An arginine stood at the rim of the binding site, beside a hydrophobic patch rich in leucine. The target was a tetratricopeptide repeat domain protein from Bacteroidota, possibly a single domain of it, and the binder was a helical minibinder of 94 residues.

Target sequence: MRELQQRVEAFPEDPFWPHALGLELMSQERWEEAEAAFREALRRDPRHHPTHYQLGILYEKLGREAEAIAILREGMHLAEDARDLALLRDFRSKLVLYLGLDES

Starting binder sequence: SEEEEKIREVEKFIEEAGKAIEEMEEKLEEIEEKGGEVDDEEIRRFLFEIFQTFFDVLEVYAKVKAEKNPDFEGLLKELYALLKRLARILKRLA

Co-folded model of the target and the binder:
């Protein structure tokens, strides 16, 4: 944990470190701190798609369905604004798994 | 009543979304007939269109589910069926 926090501070423009911190906080069930870390990752790079996905999972775990939908929709819109077909295809795969709709 | 108006509002949404999904299913068949001769810009726009509809249906589904009203069970089944059709389109478009 301390090492991740040091990396977040040492590399203030890189979304990777606050995203990684968010994942660690998730594993410790520190939900509010995880949300804050993921939000910092998106502040550094609004197009950091792994963070959009993880925030969606976090909000779903907390029963905050409106917020889960909003962050996933935001990630999808940003990929479209960038005209990034590969990211939209990746988002499709994750969304189907996230919602459990691939079972049929 | 307020409940009856909500049911009619959701039924209207389901009908409109169903028409949009039917058009998407037809477009998917056209793309499949071309065997990949559709350019990336057209695929991207189609994928985005499908996502927009998917999130619209999901939002209504979540709101109706939150009511926890047994009288809405039929609406939830219809909304979920729309989500499954959209997911199937997304899967085939790969």
């Amino acid at each position: 944990m301390r090492e991740l926090q040091q990396r977040v501070e040492a590399f203030p423009e890189d979304p990777f470190w606050p995203h990684a911190l968010g994942l660690e906080l998730m594993s410790q069930e520190r939900w509010e701190e995880a949300e804050a870390a993921f939000r910092e990752a998106l502040r550094r790079d609004p197009r950091h798609h792994p963070t959009h996905y993880q925030l969606g999972i976090l909000y779903e775990k907390l029963g905050r369905e409106a917020e889960a939908i909003a962050i996933l929709r935001e990630g999808m819109h940003l990929a479209e604004d960038a005209r990034d077909l590969a990211l939209l295809r990746d988002f499709r795969s994750k969304l189907v798994l996230y919602l459990g709709l691939d079972e049929s | 009543s307020e409940e009856e108006e909500k049911i009619r509002e959701v039924e209207k949404f389901i009908e409109e979304a169903g028409k949009a999904i039917e058009e998407m299913e037809e477009k998917l068949e056209e793309i499949e007939e071309k065997g990949g001769e559709v350019d990336d810009e057209e695929i991207r726009r189609f994928l985005f269109e499908i996502f927009q509809t998917f999130f619209d249906v999901l939002e209504v589904y979540a709101k109706v589910k939150a009511e926890k009203n047994p009288d809405f069970e039929g609406l939830l089944k219809e909304l979920y069926a729309l989500l499954k059709r959209l997911a199937r389109i997304l899967k085939r478009l790969a």

All structures were computed, and every statement about binding was a prediction from the modeled interface rather than a measurement.

At the start, the binder's second helix lay across the patch and reached that arginine, target Arg73, while its third helix touched target Arg92 and Leu101. Each round applied one or more mutations to the running best binder.

## Round 1: Q52E

Binder Gln52, in the second helix, only grazed target Arg73, Met76 and His77. Carrying Q52E, the binder was improved in predicted binding and became the running best. Glu52 formed a salt bridge and a backbone hydrogen bond with Arg73 and hydrogen-bonded to His77. Its negative charge probably turned a loose approach into a specific pairing.

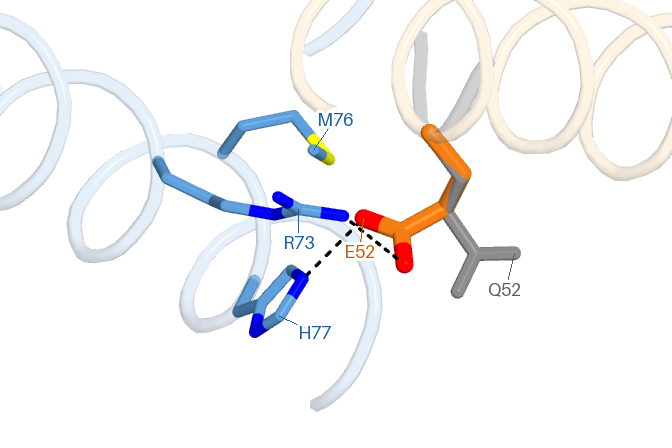
Q52E with target Arg73, Met76 and His77, showing the old side chain in gray, the new one in orange and target residues in blue. Only one of the repeated predictions is pictured each time, with dashes for its possible hydrogen bonds; the discussion ignores those that don't recur across predictions.

## Round 2: E59I

Binder Glu59, in the second helix, rested on target Ile69 and formed a salt bridge with Arg73. E59I versus the running best was predicted to be weaker. Isoleucine kept only the Ile69 contact, suggesting that hydrophobic packing could not replace the charge pair.

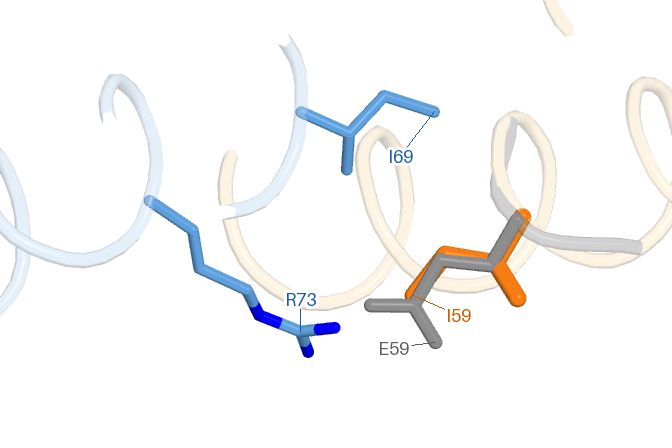
E59I with target Ile69 and Arg73.

## Round 3: A87I

Binder Ala87, in the third helix, had no consistent target contact. The bottom line on A87I was that predicted binding was unaffected. Isoleucine reached target Val96 and Leu101, but this peripheral packing apparently added little, and alanine was retained.

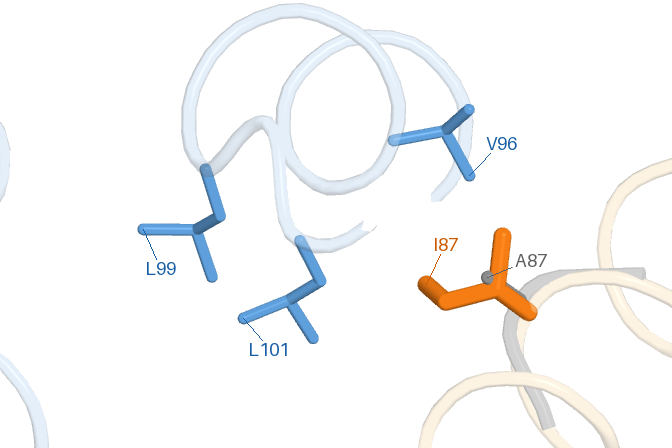
A87I with target Val96, Leu99 and Leu101.

## Round 4: Y61R

Binder Tyr61, in the second helix, made no lasting contact with the target. Carrying Y61R, the binder was predicted to improve on the running best, and the mutation was kept. Arg61 merely brushed target Glu65, but binder Lys65 gained a salt bridge to that glutamate and binder Leu58 met target Leu99. Positive charge near an acidic residue plausibly helped.

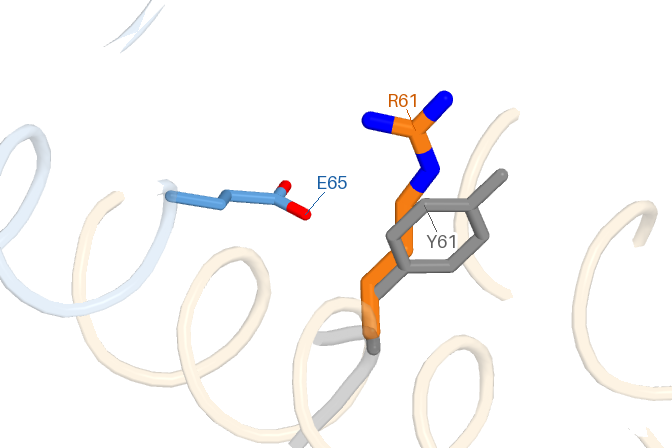
Y61R with target Glu65.

## Round 5: F48L+F51I+F55M

These second-helix phenylalanines surrounded target Met76, with Phe48 extending to target His77 and Glu80, and Phe51 and Phe55 to Phe91 and Leu95. Against the running best, F48L+F51I+F55M was predicted to be far weaker. Ile51 touched only Met76 and Phe91, Met55 shifted toward target Ile69, and binder Leu48 and Glu52 both lost His77. Thinner packing was a likely cause, though no single mutation could be blamed.

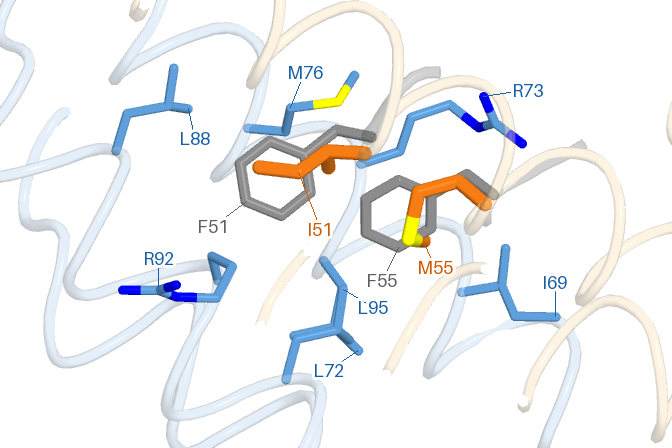
F51I+F55M with target residues including Ile69, Arg73, Met76 and Leu95.

## Round 6: A87V

Binder Ala87 by now lay against target Leu101. The bottom line on A87V was no appreciable change in predicted binding, so it was not adopted. Valine added target Val96, as isoleucine had, again suggesting little reward for bulk here.

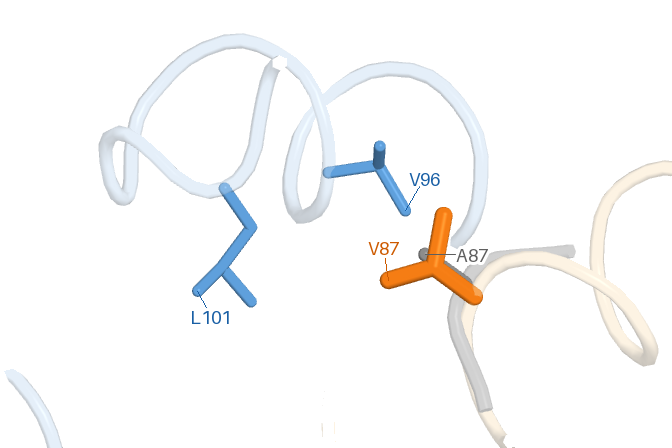
A87V with target Val96 and Leu101.

## Round 7: I43L+D56S+L93Q

In the binder's second helix, Ile43 touched target Leu85 and Asp56 paired with target Arg73; in its terminal loop, Leu93 skimmed target Arg92. Carrying I43L+D56S+L93Q, the binder was severely impaired in predicted binding. Leu43 kept Leu85, Ser56 offered Arg73 only a hydrogen bond, and Gln93 grazed target Arg89. The lost salt bridge may have contributed, but its effect was not isolated.

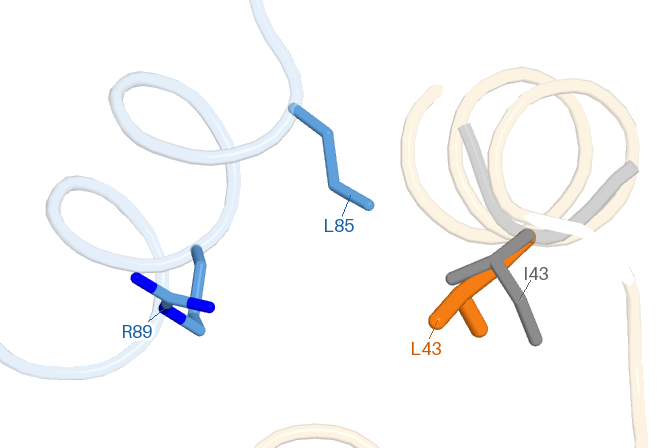
I43L with target Leu85 and Arg89.

## Round 8: I43L+F51M+F55S

Binder Ile43 sat on target Leu85, while Phe51 and Phe55 shared target Met76, Phe91 and Leu95. I43L+F51M+F55S versus the running best was computed to be about equivalent and was set aside. Leu43 and Met51 preserved the earlier contacts, whereas Ser55 made only a backbone hydrogen bond to target Arg73. New packing of binder Phe48 on target Leu88 and binder Glu52 on Met76 may have compensated.

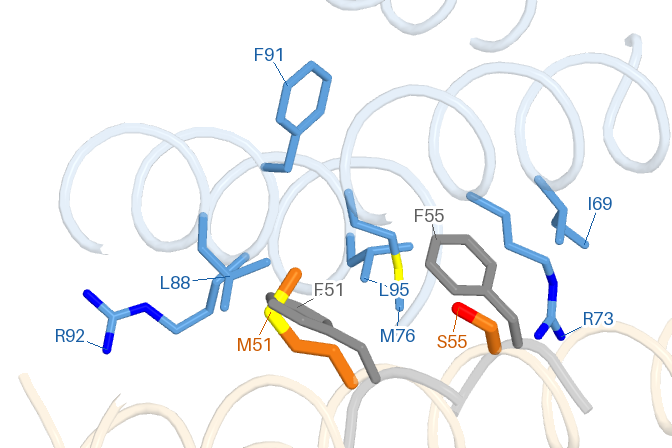
F51M+F55S with target residues including Arg73, Met76, Phe91 and Leu95.

## Round 9: F51N+F55W+E59V

Binder Phe51 and Phe55 covered the hydrophobic patch, and Glu59 paired with target Arg73. The bottom line on F51N+F55W+E59V was much poorer predicted binding. Asn51 kept target Met76 and hydrogen-bonded to Glu80, Trp55 traded target Phe91 for Ile69, and Val59 lacked the salt bridge. Further along, binder Asp40 and Ile43 left target Leu85 and binder Arg44 lost Glu80, suggesting that the helix had shifted.

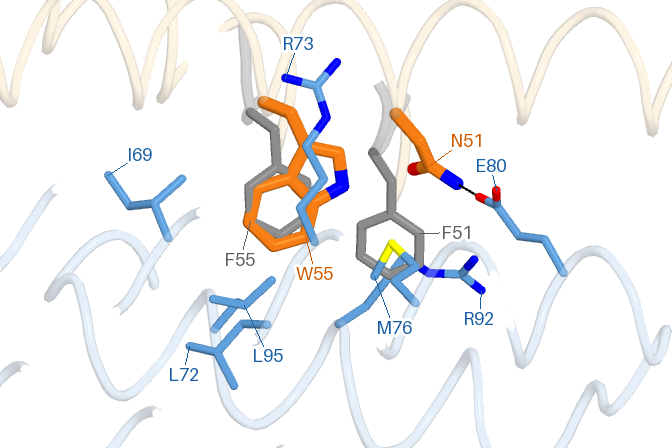
F51N+F55W with target residues including Ile69, Met76, Glu80 and Leu95.

## Round 10: F51V+E52A+A87R

Binder Phe51 occupied the patch, Glu52 held target Arg73 and His77, and Ala87 touched target Leu101. Carrying F51V+E52A+A87R, the binder was predicted to bind far less well than the running best. Val51 retained only target Met76 and Leu95, Ala52 scarcely reached Arg73, and Arg87 added target Val96. Removing the glutamate that helped in round 1 probably accounted for part of the decline.

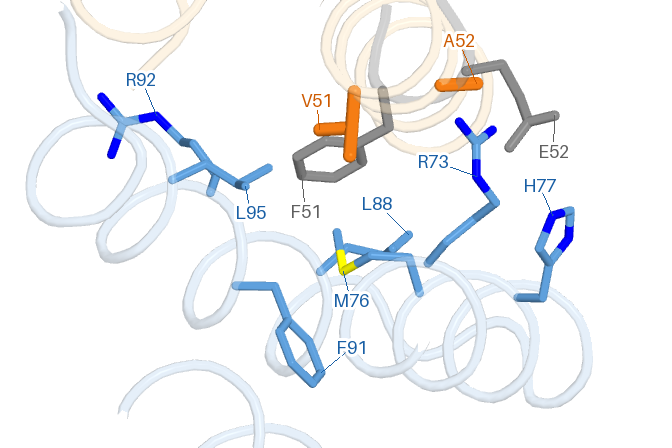
F51V+E52A with target residues including Arg73, Met76, His77 and Leu95.

## Round 11: F48R

Binder Phe48 lay across target Met76, His77 and Glu80. F48R versus the running best was modeled as weaker. Arg48 gained a salt bridge to Glu80 but left Met76 and His77, and binder Ile43 and Leu47 also lost packing. The charge pair apparently could not repay those losses.

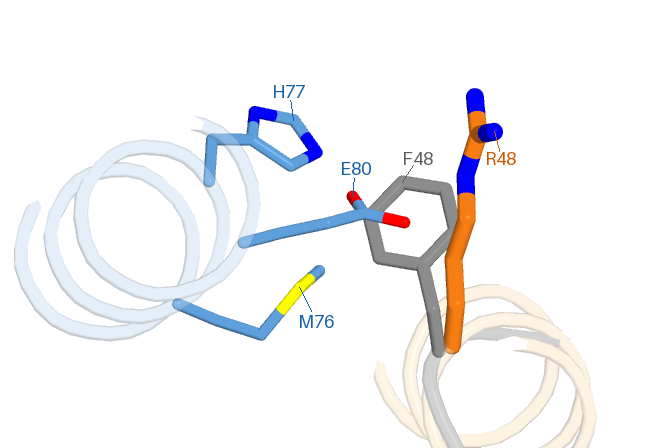
F48R with target Met76, His77 and Glu80.

## Round 12: F51S

Binder Phe51 contacted target Met76, Leu88, Phe91, Arg92 and Leu95. The bottom line on F51S was essentially unaffected predicted binding, and phenylalanine stayed. Serine touched only Met76, so the contacts did not explain this tolerance. The result cautioned against blaming the earlier combined losses on removal of this ring alone.

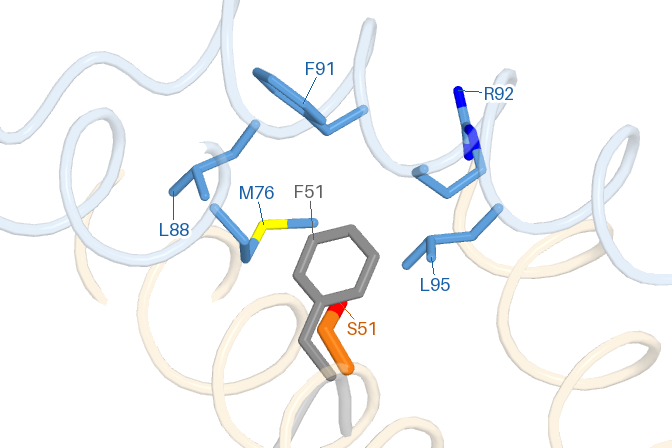
F51S with target Met76, Leu88, Phe91, Arg92 and Leu95.

## Round 13: D40E

Binder Asp40, early in the second helix, leaned on target Leu85. Carrying D40E, the binder was about unchanged in predicted binding, and the running best stood. Glutamate kept the same charge and contact, so its extra length seemed immaterial.

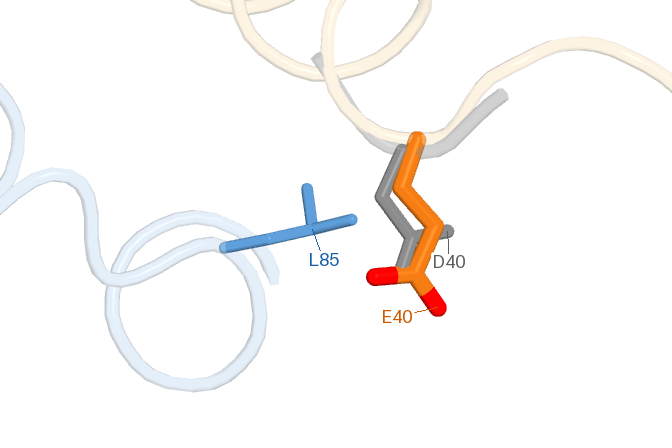
D40E with target Leu85.

## Round 14: I43R+K65E+L90E

Binder Ile43 touched target Leu85, binder Lys65 paired with target Glu65, and third-helix Leu90 lay on target Arg92 and Val96. Against the running best, I43R+K65E+L90E was predicted to be weaker. Glu90 formed a salt bridge with Arg92, but Arg43 approached target Arg89 and binder Glu65 faced target Glu65. Repulsion between like charges plausibly outweighed the gain, although the mutations were not tested separately.

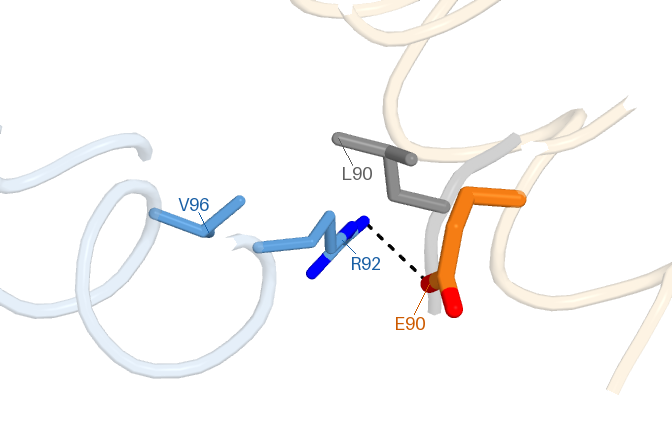
L90E with target Arg92 and Val96.

## Round 15: K65R

Binder Lys65, late in the second helix, formed a salt bridge with target Glu65. The bottom line on K65R was similar predicted binding, and lysine was retained. Arginine preserved the bridge and added packing, suggesting that charge mattered more than shape.

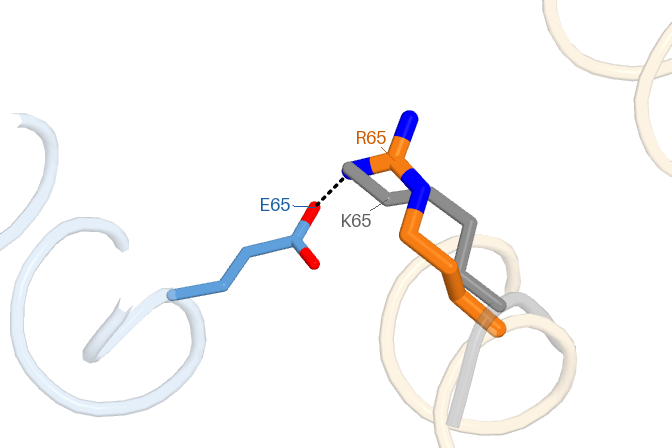
K65R with target Glu65.

## Round 16: F55W

Binder Phe55 nestled among target Leu72, Arg73, Met76, Phe91 and Leu95. Carrying F55W, the binder was impaired in predicted binding relative to the running best. Tryptophan gained target Ile69 but lost Phe91, and binder Glu52 lost its backbone hydrogen bond to Arg73. The larger ring probably fitted this space poorly.

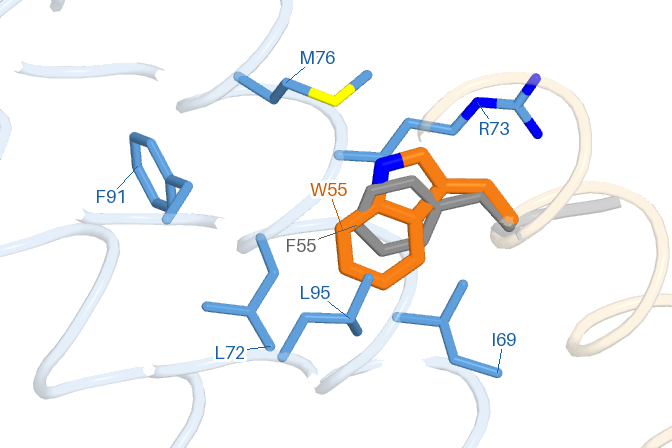
F55W with target Ile69, Leu72, Arg73, Met76, Phe91 and Leu95.

## Round 17: K91N

Binder Lys91, in the third helix, lightly touched target Val96 and loop residues Leu101, Asp102 and Glu103. K91N versus the running best was predicted to be roughly equivalent and was not carried forward. Asparagine settled on Val96 while binder Leu58 lost target Leu99, changes that were apparently minor or offsetting.

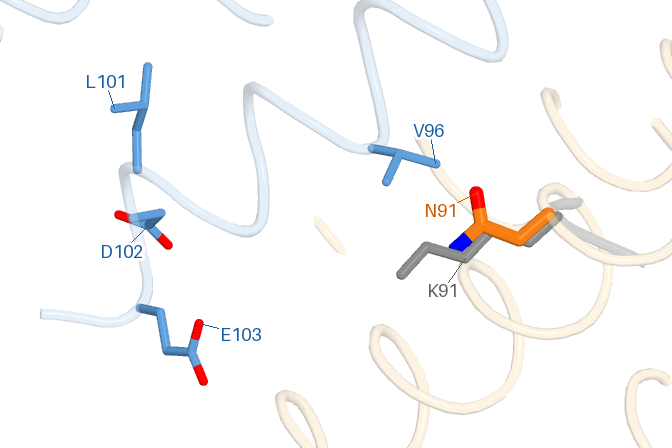
K91N with target Val96, Leu101, Asp102 and Glu103.

## Round 18: F54R

Binder Phe54, in the second helix, pressed against target Leu95, Leu99 and Leu101. The bottom line on F54R was poorer predicted binding. Arginine only skirted target Val96, Leu99, Gly100 and Leu101, and binder Ile43 and Phe55 each lost packing. A charged group was probably ill suited to this cluster of leucines.

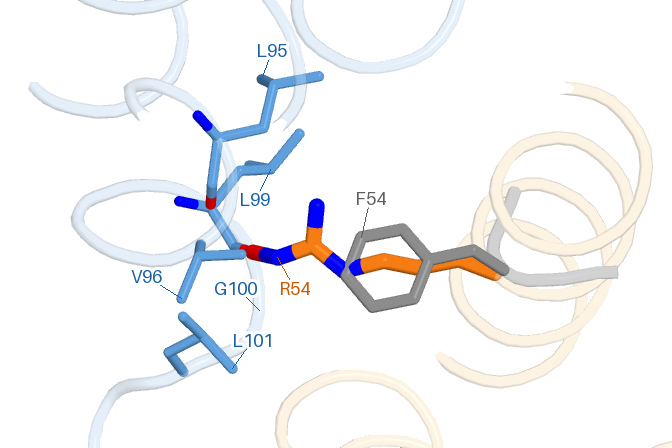
F54R with target Leu95, Val96, Leu99, Gly100 and Leu101.

## Round 19: F54L+D71K+A94P

Binder Phe54 covered the same leucines, third-helix Asp71 had no stable target contact, and terminal Ala94 made a backbone hydrogen bond to target Arg89. Carrying F54L+D71K+A94P, the binder was improved in predicted binding, and the mutations were kept. Leu54 touched only target Leu99, Lys71 found no regular partner, and Pro94 retained the hydrogen bond. These contacts did not explain the gain. Altered overall charge or a stiffer terminus might have helped, but no mutation could be credited alone.

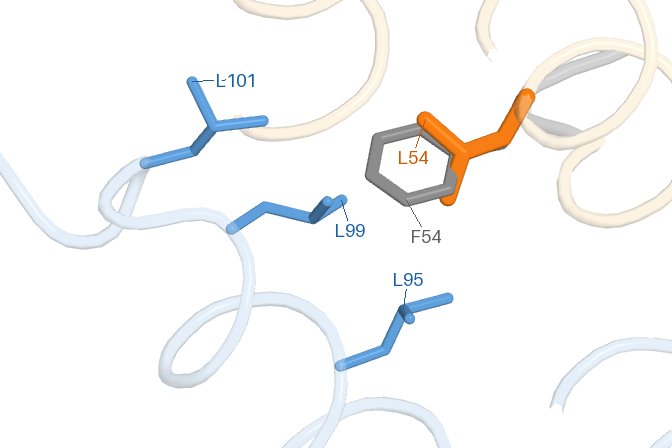
F54L with target Leu95, Leu99 and Leu101.

## The final design and the target's preferences

The best design overall carried Q52E+F54L+Y61R+D71K+A94P. It was predicted to bind far better than the starting binder, and its interface was modeled with confidence.

Final binder sequence: SEEEEKIREVEKFIEEAGKAIEEMEEKLEEIEEKGGEVDDEEIRRFLFEIFETLFDVLEVRAKVKAEKNPKFEGLLKELYALLKRLARILKRLP

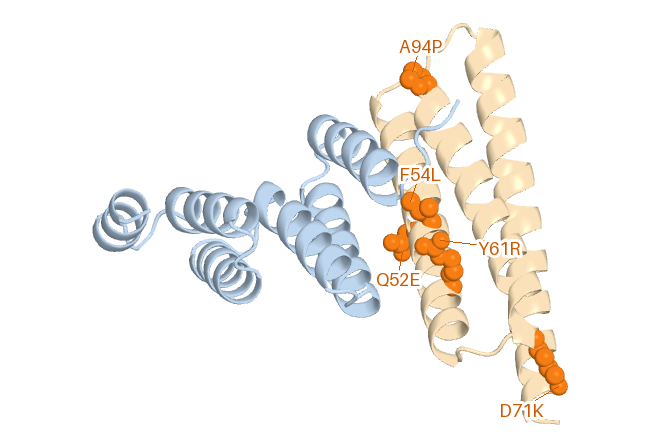
The final complex, with the target in pale blue, the binder in pale orange and side chains that differ from the start as orange spheres.

The predictions favored a helix with a hydrophobic face bordered by complementary charges. Acidic side chains at binder positions 52, 56 and 59 surrounded target Arg73, with single mutations supporting those at 52 and 59. Basic side chains at binder positions 61 and 65 both formed salt bridges with target Glu65 in the final model. At the helix's other end, binder Glu41 and Arg44 paired with target Arg83 and Glu80, respectively, though neither was varied.

On the hydrophobic face, the predictions favored phenylalanine over arginine at binder position 48, a nonpolar residue at 54, and nothing larger than phenylalanine at 55. Binder Phe51 and Phe55 packed extensively, yet serine was tolerated at 51 alone and at 55 alongside I43L+F51M. Extra bulk at binder position 87 brought no predicted benefit. The predictions argued against removing the acids around target Arg73, placing arginine at binder position 48 or 54, shrinking the phenylalanines at 48, 51 and 55 together and, less certainly, setting like charges opposite target Glu65 or Arg89.